# Swapping side chains on a minibinder for a response regulator

The target is a response regulator from Alphaproteobacteria.

Target sequence: MTRKILVVEDEIFVAAEIEHVIEEMGFTPIGIAPDAQTALALASHADVALVDLNLQDGPTGITIGQILAQTHGVTVLFMTANPSQLGDGVPGTVGVLPKPVTDRELRAAVAYAVARRDAAEATPPHRLKLFNWAGAATSAS

Starting minibinder: QRRRYKVEIIGEPRFDPKRPSFVSFRARITDENGETTPVDRVRIFVRRDKKSGEKEYVFEDLDTGEEYVVEREDVSHLNQ

Predicted complex (target, then binder):
């Protein structure tokens, strides 16, 4: 099954470039969401979301990513120029890749997010900061 | 010959409930003669031109199928 990927980004040319890469990799881009209302309207259709923090309706990306991950089971990767805004991370999300992102880094990040969802292995790009919530919450029993 | 268009994106995006995989925008498209046409539902995508191999930014009118190949410099946002 081809994975469906939502791009949450208010710079439409950047978003269109990301969707093009997603298509070239054989995945399905499901649309460009420049704000929270649009992103949440598409949430039930997404397997993976690439989420910027500062959007058309303000700095709503953290909340968007949290709802997508925790309420909709979406695999969330943040991509932002302002990674420090995520502090220690957002529970339930994968991590953050600081902008600017090279073509190679973008492809590696998308492949990693899909692999996480497929319970497969993939090497994330070096600059992807992983949020290790599963390790902290998992009992060693 | 390729036409030169200027595109002004107007307002907020629209979610199309019949096409939940699509998000569209309103736009005003100005041709070489300065004539401006409103387009109610437009999307943007990238493709490679088969002859040149270069990336093209394309605005597509979702009601008519008309395509407008643009340069990034010819597109603006009218978000007030």
């Amino acid at each position: 099954m081809t994975r469906k990927i939502l791009v949450v980004e208010d710079e439409i040319f950047v978003a269109a470039e990301i969707e093009h890469v997603i298509e070239e990799m054989g995945f399905t881009p499901i649309g460009i969401a420049p704000d929270a209302q649009t992103a949440l309207a598409l949430a039930s259709h997404a397997d993976v979301a690439l989420v910027d923090l500062n959007l058309q309706d303000g700095p709503t990306g953290i909340t968007i990513g949290q709802i997508l991950a925790q309420t909709h089971g979406v695999t969330v990767l943040f991509m932002t120029a302002n990674p420090s805004q995520l502090g220690d991370g957002v529970p339930g999300t994968v991590g953050v890749l600081p902008k600017p992102v090279t073509d190679r880094e973008l492809r590696a990040a998308v492949a990693y997010a899909v692999a996480r969802r497929d319970a497969a292995e993939a090497t994330p790009p070096h600059r992807l900061k992983l949020f290790n919530w599963a390790g902290a919450a998992t009992s060693a029993s | 010959q390729r036409r030169r268009y200027k595109v002004e994106i107007i307002g907020e995006p629209r979610f199309d409930p019949k096409r939940p995989s699509f998000v569209s925008f309103r736009a005003r498209i100005t041709d070489e003669n300065g004539e401006t046409t409103p387009v109610d539902r437009v999307r943007i995508f990238v493709r490679r031109d088969k002859k040149s191999g270069e990336k093209e930014y394309v605005f597509e009118d979702l009601d008519t199928g008309e395509e407008y190949v643009v340069e990034r410099e010819d597109v603006s946002h009218l978000n007030q």

Every structure and binding change here is a computational prediction, not an observation.

## The binder's early strands and their neighbours

Problem: Assume binder isoleucine 9 goes to phenylalanine and proline 13 to asparagine. Is binding predicted to drop?

Solution: Yes, it is. On the first strand, Phe9 fits more snugly against target Ile12, while on the second, Asn13 still meets target Pro34. These contacts don't explain the loss. The starting design remains the incumbent, the best so far and the base for the next step.

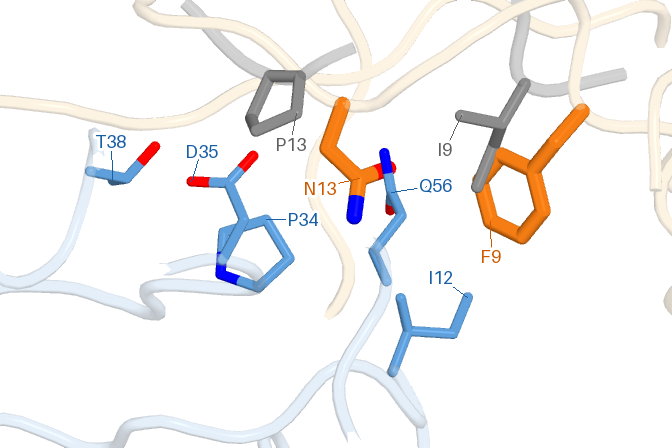
Proline 13 to asparagine and isoleucine 9 to phenylalanine, with old side chains gray, new ones orange, and target residues, including Ile12 and Pro34, blue. Each close-up shows one of several predicted models, with close polar atoms joined by dashes; the text follows the consensus of the predictions, so the two can differ.

Problem: Is swapping phenylalanine 15 to tryptophan and serine 21 to phenylalanine neutral?

Solution: No, it's predicted to be detrimental. On the second strand, Trp15 keeps target Leu42 but loses Ala41. Loop residue 21 trades a light touch on target Ile30 and Gly31 for His45. Neither swap is kept.

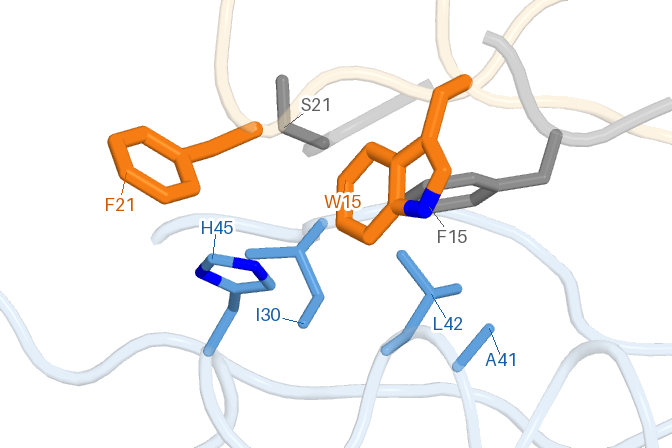
Phenylalanine 15 to tryptophan and serine 21 to phenylalanine, with target Ile30, Ala41, Leu42 and His45.

Problem: What verdict describes the predicted effect of serine 21 to asparagine plus phenylalanine 59 to leucine?

Solution: Decline. Asn21 only grazes target Pro29 and Ile30, and the smaller Leu59, on the sixth strand, loses faint contact with target Ile12 and Phe13. The incumbent stays.

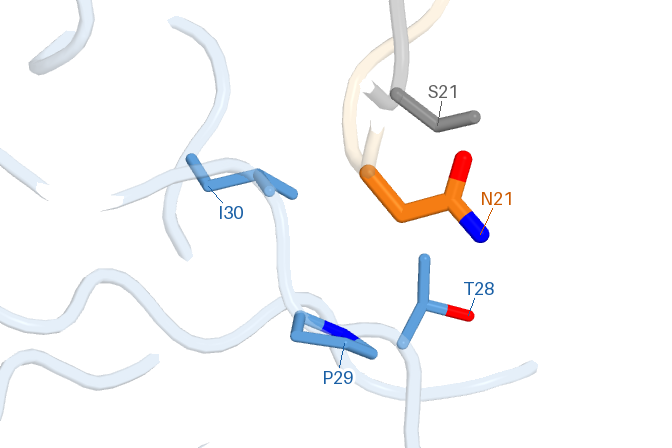
Serine 21 to asparagine near target Pro29 and Ile30, with the old binder laid onto the new pose.

Problem: Suppose glutamate 12 goes to glutamine and tyrosine 57 to arginine. Does predicted binding fall?

Solution: Yes, sharply. Loop residue Gln12 replaces a like-charge encounter with target Asp35 by a hydrogen bond to target Gln56. On the sixth strand, however, Arg57 keeps target Phe13 but loses tyrosine's packing and hydrogen bond with Glu17. Losing the ring probably outweighs any gain, even though binder Phe59 now leans on target Phe13.

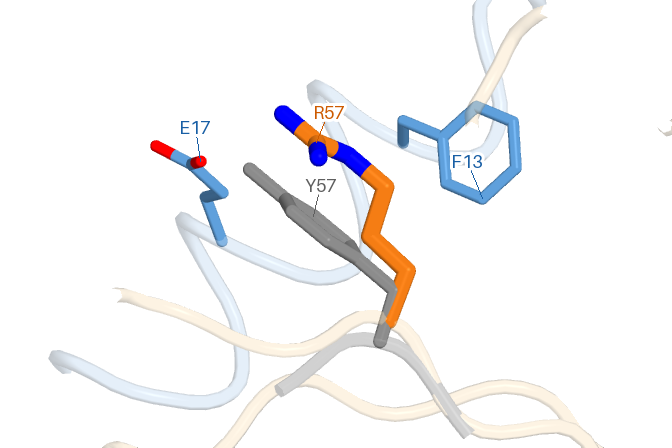
Tyrosine 57 to arginine, with target Phe13 and Glu17.

Problem: Is serine 21 to aspartate with phenylalanine 45 to glutamine a neutral change?

Solution: No, it's predicted to be very harmful. Residue 21 shifts from target Ile30 and Gly31 to Thr28, and fifth-strand residue 45 stops brushing target Ala16. Such small changes hardly explain so large a loss.

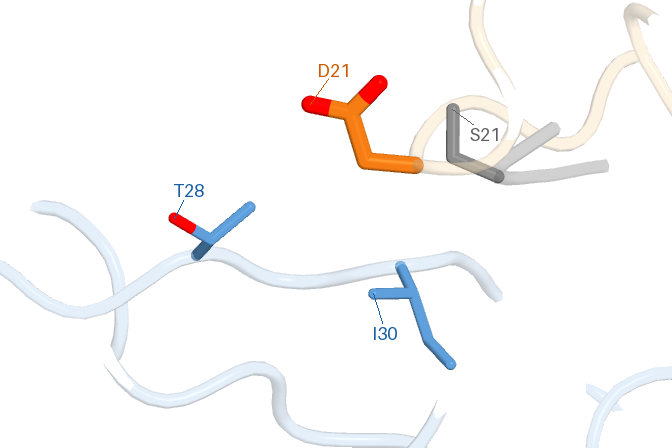
Serine 21 to aspartate, with target Thr28 and Ile30.

Problem: What is predicted for phenylalanine 22 to tyrosine, valine 23 to isoleucine and arginine 47 to lysine?

Solution: Decline. Third-strand residue 23 moves from target Thr38 to Gly31. Loop residue 22 and fifth-strand residue 47 lose marginal contacts with target Ile30 and His20, respectively. No single swap can be blamed.

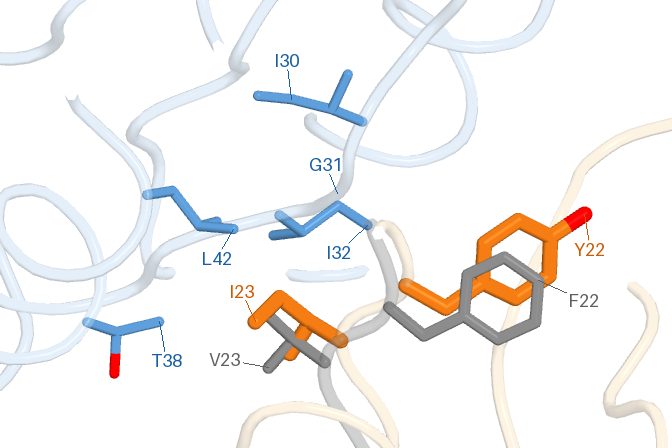
Valine 23 to isoleucine and phenylalanine 22 to tyrosine, with target Ile30, Gly31 and Thr38.

Problem: Assume valine 23 goes to leucine and lysine 55 to proline. Is binding expected to weaken?

Solution: Yes. Leu23 keeps target Thr38 and adds Ile32, but Pro55 gives up a salt bridge to target Glu17. Proline also lacks a backbone hydrogen-bond donor and may disturb the sixth strand. The starting design is still the incumbent.

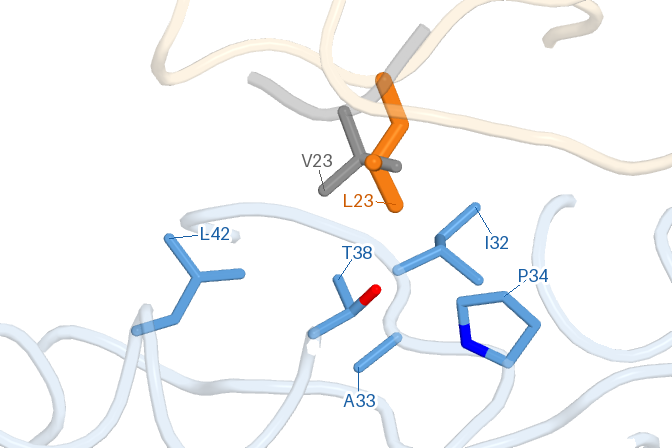
Valine 23 to leucine, with target Ile32 and Thr38.

## Along the target's Phe13 helix

Problem: Is it neutral to swap serine 21 to alanine, phenylalanine 25 to tyrosine and isoleucine 44 to arginine?

Solution: No, predicted binding is far worse, and the binder cannot be placed reliably. On the fifth strand, Ile44 normally covers target Ile12, Phe13 and Ala16, with third-strand Phe25 at the fringe. That greasy patch probably suits a charged arginine poorly.

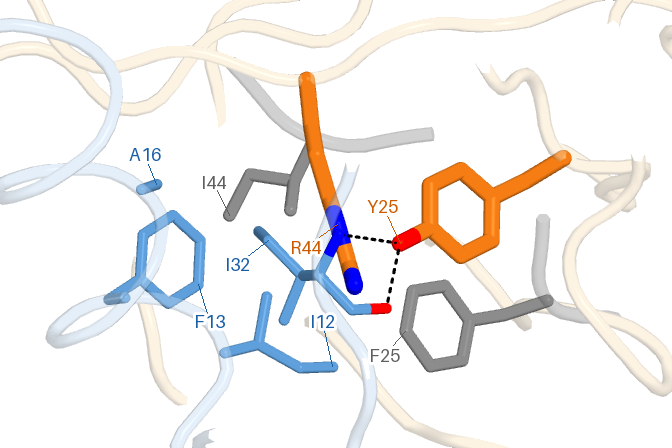
Isoleucine 44 to arginine and phenylalanine 25 to tyrosine, with target Ile12, Phe13 and Ala16.

Problem: How would you sum up phenylalanine 22 to isoleucine, arginine 48 to tyrosine and arginine 72 to phenylalanine?

Solution: A steep predicted decline, with no trustworthy structure of the complex. In the incumbent, fifth-strand Arg48 forms a salt bridge with target Glu24, and loop residue Arg72 lies against target Phe13. Tyrosine cannot supply that bridge, which may contribute.

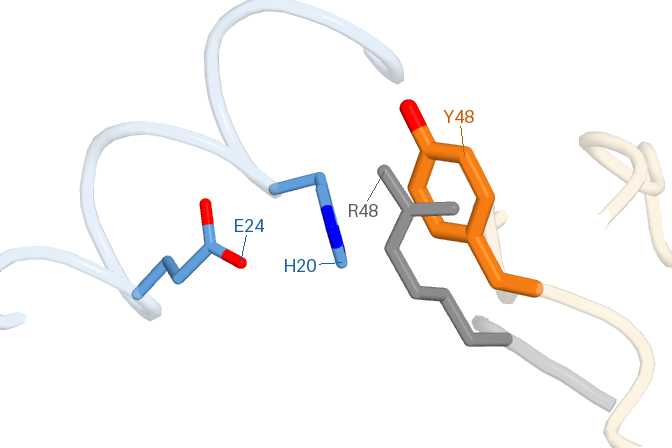
Arginine 48 to tyrosine, with target His20 and Glu24.

Problem: Suppose phenylalanine 45 goes to serine and arginine 72 to leucine. Does predicted binding drop?

Solution: Yes, heavily, and the bound arrangement is again uncertain. Losing Arg72 from target Phe13 could matter, as could stripping a large side chain from the fifth strand. The starting design holds.

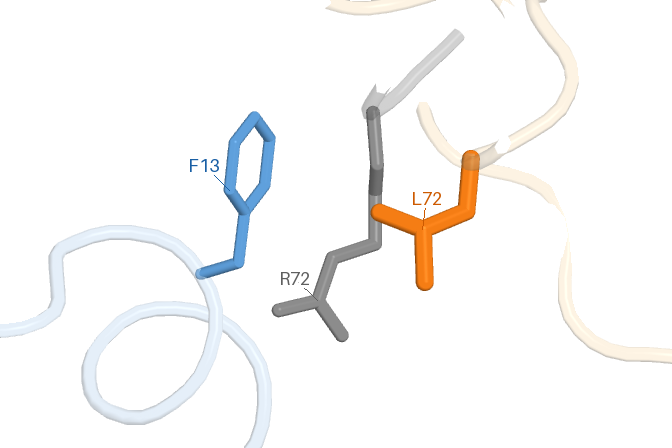
Arginine 72 to leucine, with target Phe13.

Problem: Is phenylalanine 15 to glutamine with tyrosine 57 to phenylalanine neutral?

Solution: No, it's predicted to be beneficial, and both swaps enter the new incumbent. Gln15 still rests on target Ala41 and Leu42. Phe57 loses the hydrogen bond to target Glu17 but stays against Phe13 and Glu17, adding Ala16. Together with the arginine result at 57, this suggests the ring matters more than its hydroxyl, though neither step isolates that position.

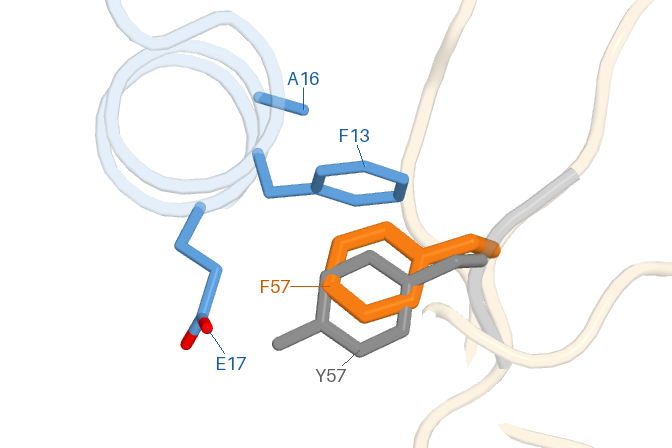
Tyrosine 57 to phenylalanine, with target Phe13, Ala16 and Glu17.

Problem: What is predicted for arginine 14 to leucine plus arginine 72 to isoleucine?

Solution: Decline. Second-strand residue 14 loses a glancing contact with target Thr38, while Ile72 still meets target Phe13. Removing positive charges may hurt near this acidic surface, but the contacts don't settle it. Both swaps are dropped.

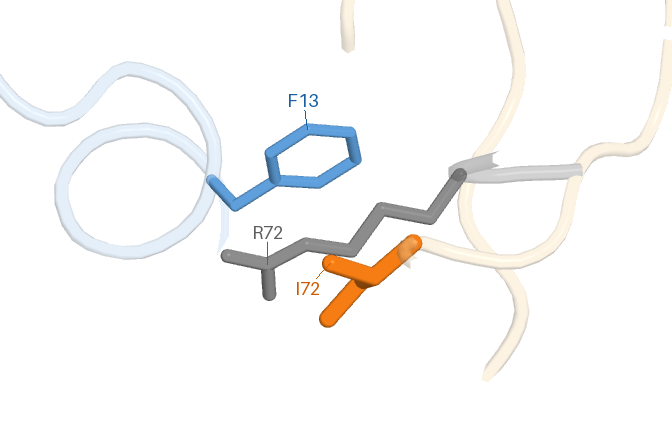
Arginine 72 to isoleucine, with target Phe13.

## The binder's sheet and surrounding loops

Problem: Assume valine 23 goes to leucine, isoleucine 44 to leucine and glutamate 71 to lysine. Is binding predicted to drop?

Solution: No, it's predicted to rise, and this becomes the incumbent. Beforehand, Val23 touches target Gly31, Ile32, Thr38 and Leu42, with a backbone hydrogen bond to Ile30. Leu23 instead sits on target Ile32 and Pro34, and binder Ser21 gains a backbone hydrogen bond with that same Ile32. Leu44 adds target Ile12 to Phe13 and Ala16, while loop residue 71 makes no lasting contact either way.

Leu23 also appears in a losing step, so its companion swaps or the changed background probably make the difference.

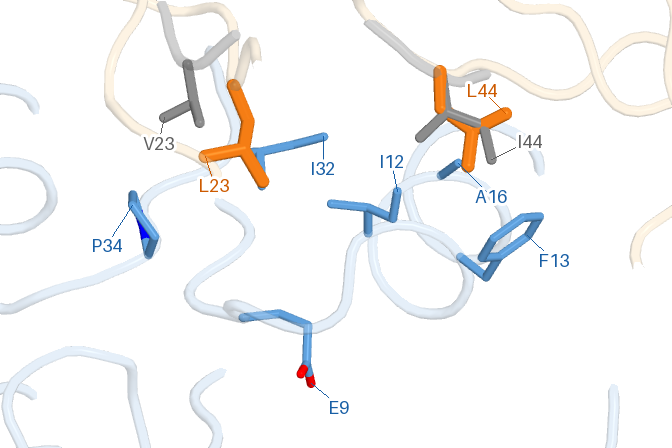
Valine 23 to leucine and isoleucine 44 to leucine near target Ile12, Phe13, Ile32 and Pro34, with the old binder laid onto the new pose.

Problem: Is arginine 26 to lysine with serine 52 to threonine neutral?

Solution: Yes, predicted binding is about the same. Neither third-strand residue 26 nor loop residue 52 engages the target steadily, before or after. The incumbent stays.

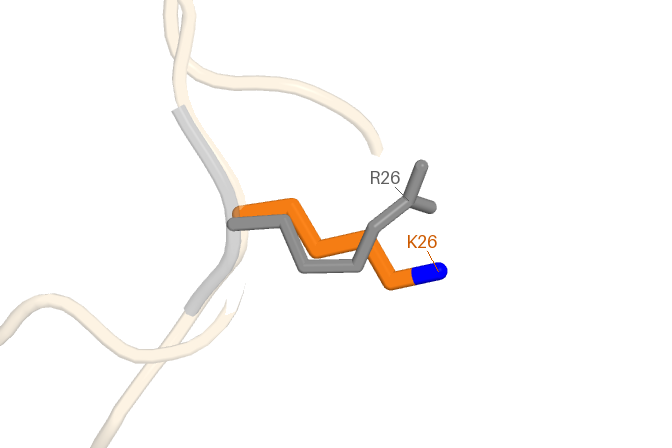
Arginine 26 to lysine, with no target residue near enough to draw.

Problem: What change is predicted for arginine 2 to asparagine, arginine 3 to lysine and aspartate 49 to serine?

Solution: Essentially none. These positions, in the opening loop and fifth strand, lie off the interface. Binder Arg72 gains a salt bridge to target Glu17 without evident benefit, and the swaps are not kept.

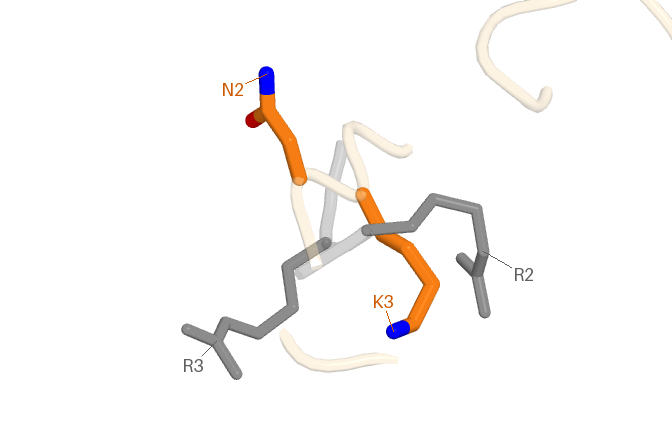
Arginine 2 to asparagine and arginine 3 to lysine, with no target residue near enough to draw.

Problem: Suppose phenylalanine 25 goes to alanine and phenylalanine 59 to tyrosine. Does predicted binding fall?

Solution: No, it stays about level. Ala25 lets go of target Ile12, which residue 59 now skims in place of Phe13. Binder Pro13 loses target Ile12 and Gln56, and binder Gln15 loses target Thr38. The contacts don't explain this tolerance. The incumbent remains.

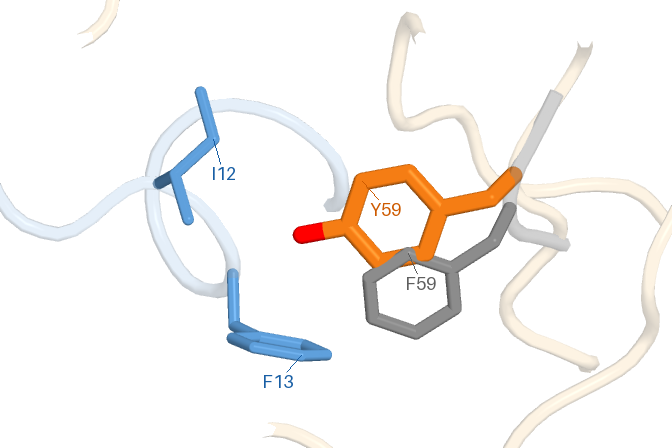
Phenylalanine 59 to tyrosine, with target Ile12 and Phe13.

Problem: How would you sum up leucine 23 to aspartate plus phenylalanine 57 to arginine?

Solution: A large predicted decline, with no dependable placement of the binder. Charges replace the nonpolar side chains covering target Ile32 and Pro34 at one site and Phe13 and Glu17 at the other, plausibly spoiling the packing.

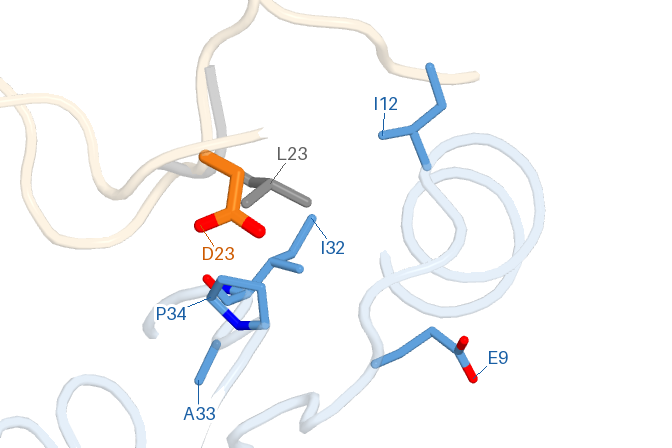
Leucine 23 to aspartate near target Ile32 and Pro34, with the variant laid onto the incumbent's pose.

## The whole interface

The best design carries phenylalanine 15 to glutamine, valine 23 to leucine, isoleucine 44 to leucine, tyrosine 57 to phenylalanine and glutamate 71 to lysine. It is predicted to bind far better than the start, and its interface is modelled with confidence.

Final sequence: QRRRYKVEIIGEPRQDPKRPSFLSFRARITDENGETTPVDRVRLFVRRDKKSGEKEFVFEDLDTGEEYVVKREDVSHLNQ

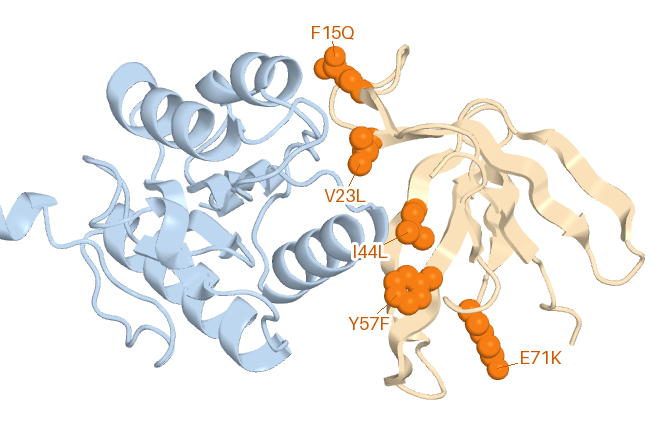
The final complex, with the target pale blue, the binder pale orange and side chains that differ from the start as orange spheres.

The predictions favor nonpolar cover for the target helix bearing Ile12, Phe13 and Ala16. The binder supplies aliphatic Ile9, Leu44, Val46 and Val75, plus an aromatic ring at 57. Beside this patch, they favor binder Leu23 against target Ile32 and Pro34, with binder Ser21 bonded to the target backbone. Binder Arg48 pairs with target Glu24, and binder Arg72 lies against target Phe13.

Because every step combines swaps, lessons about single positions are inferences. Still, the predictions favor avoiding charge at binder positions 23, 44 and 57, avoiding proline at 55, and leaving Ser21, Phe45, Arg48 and Arg72 in place.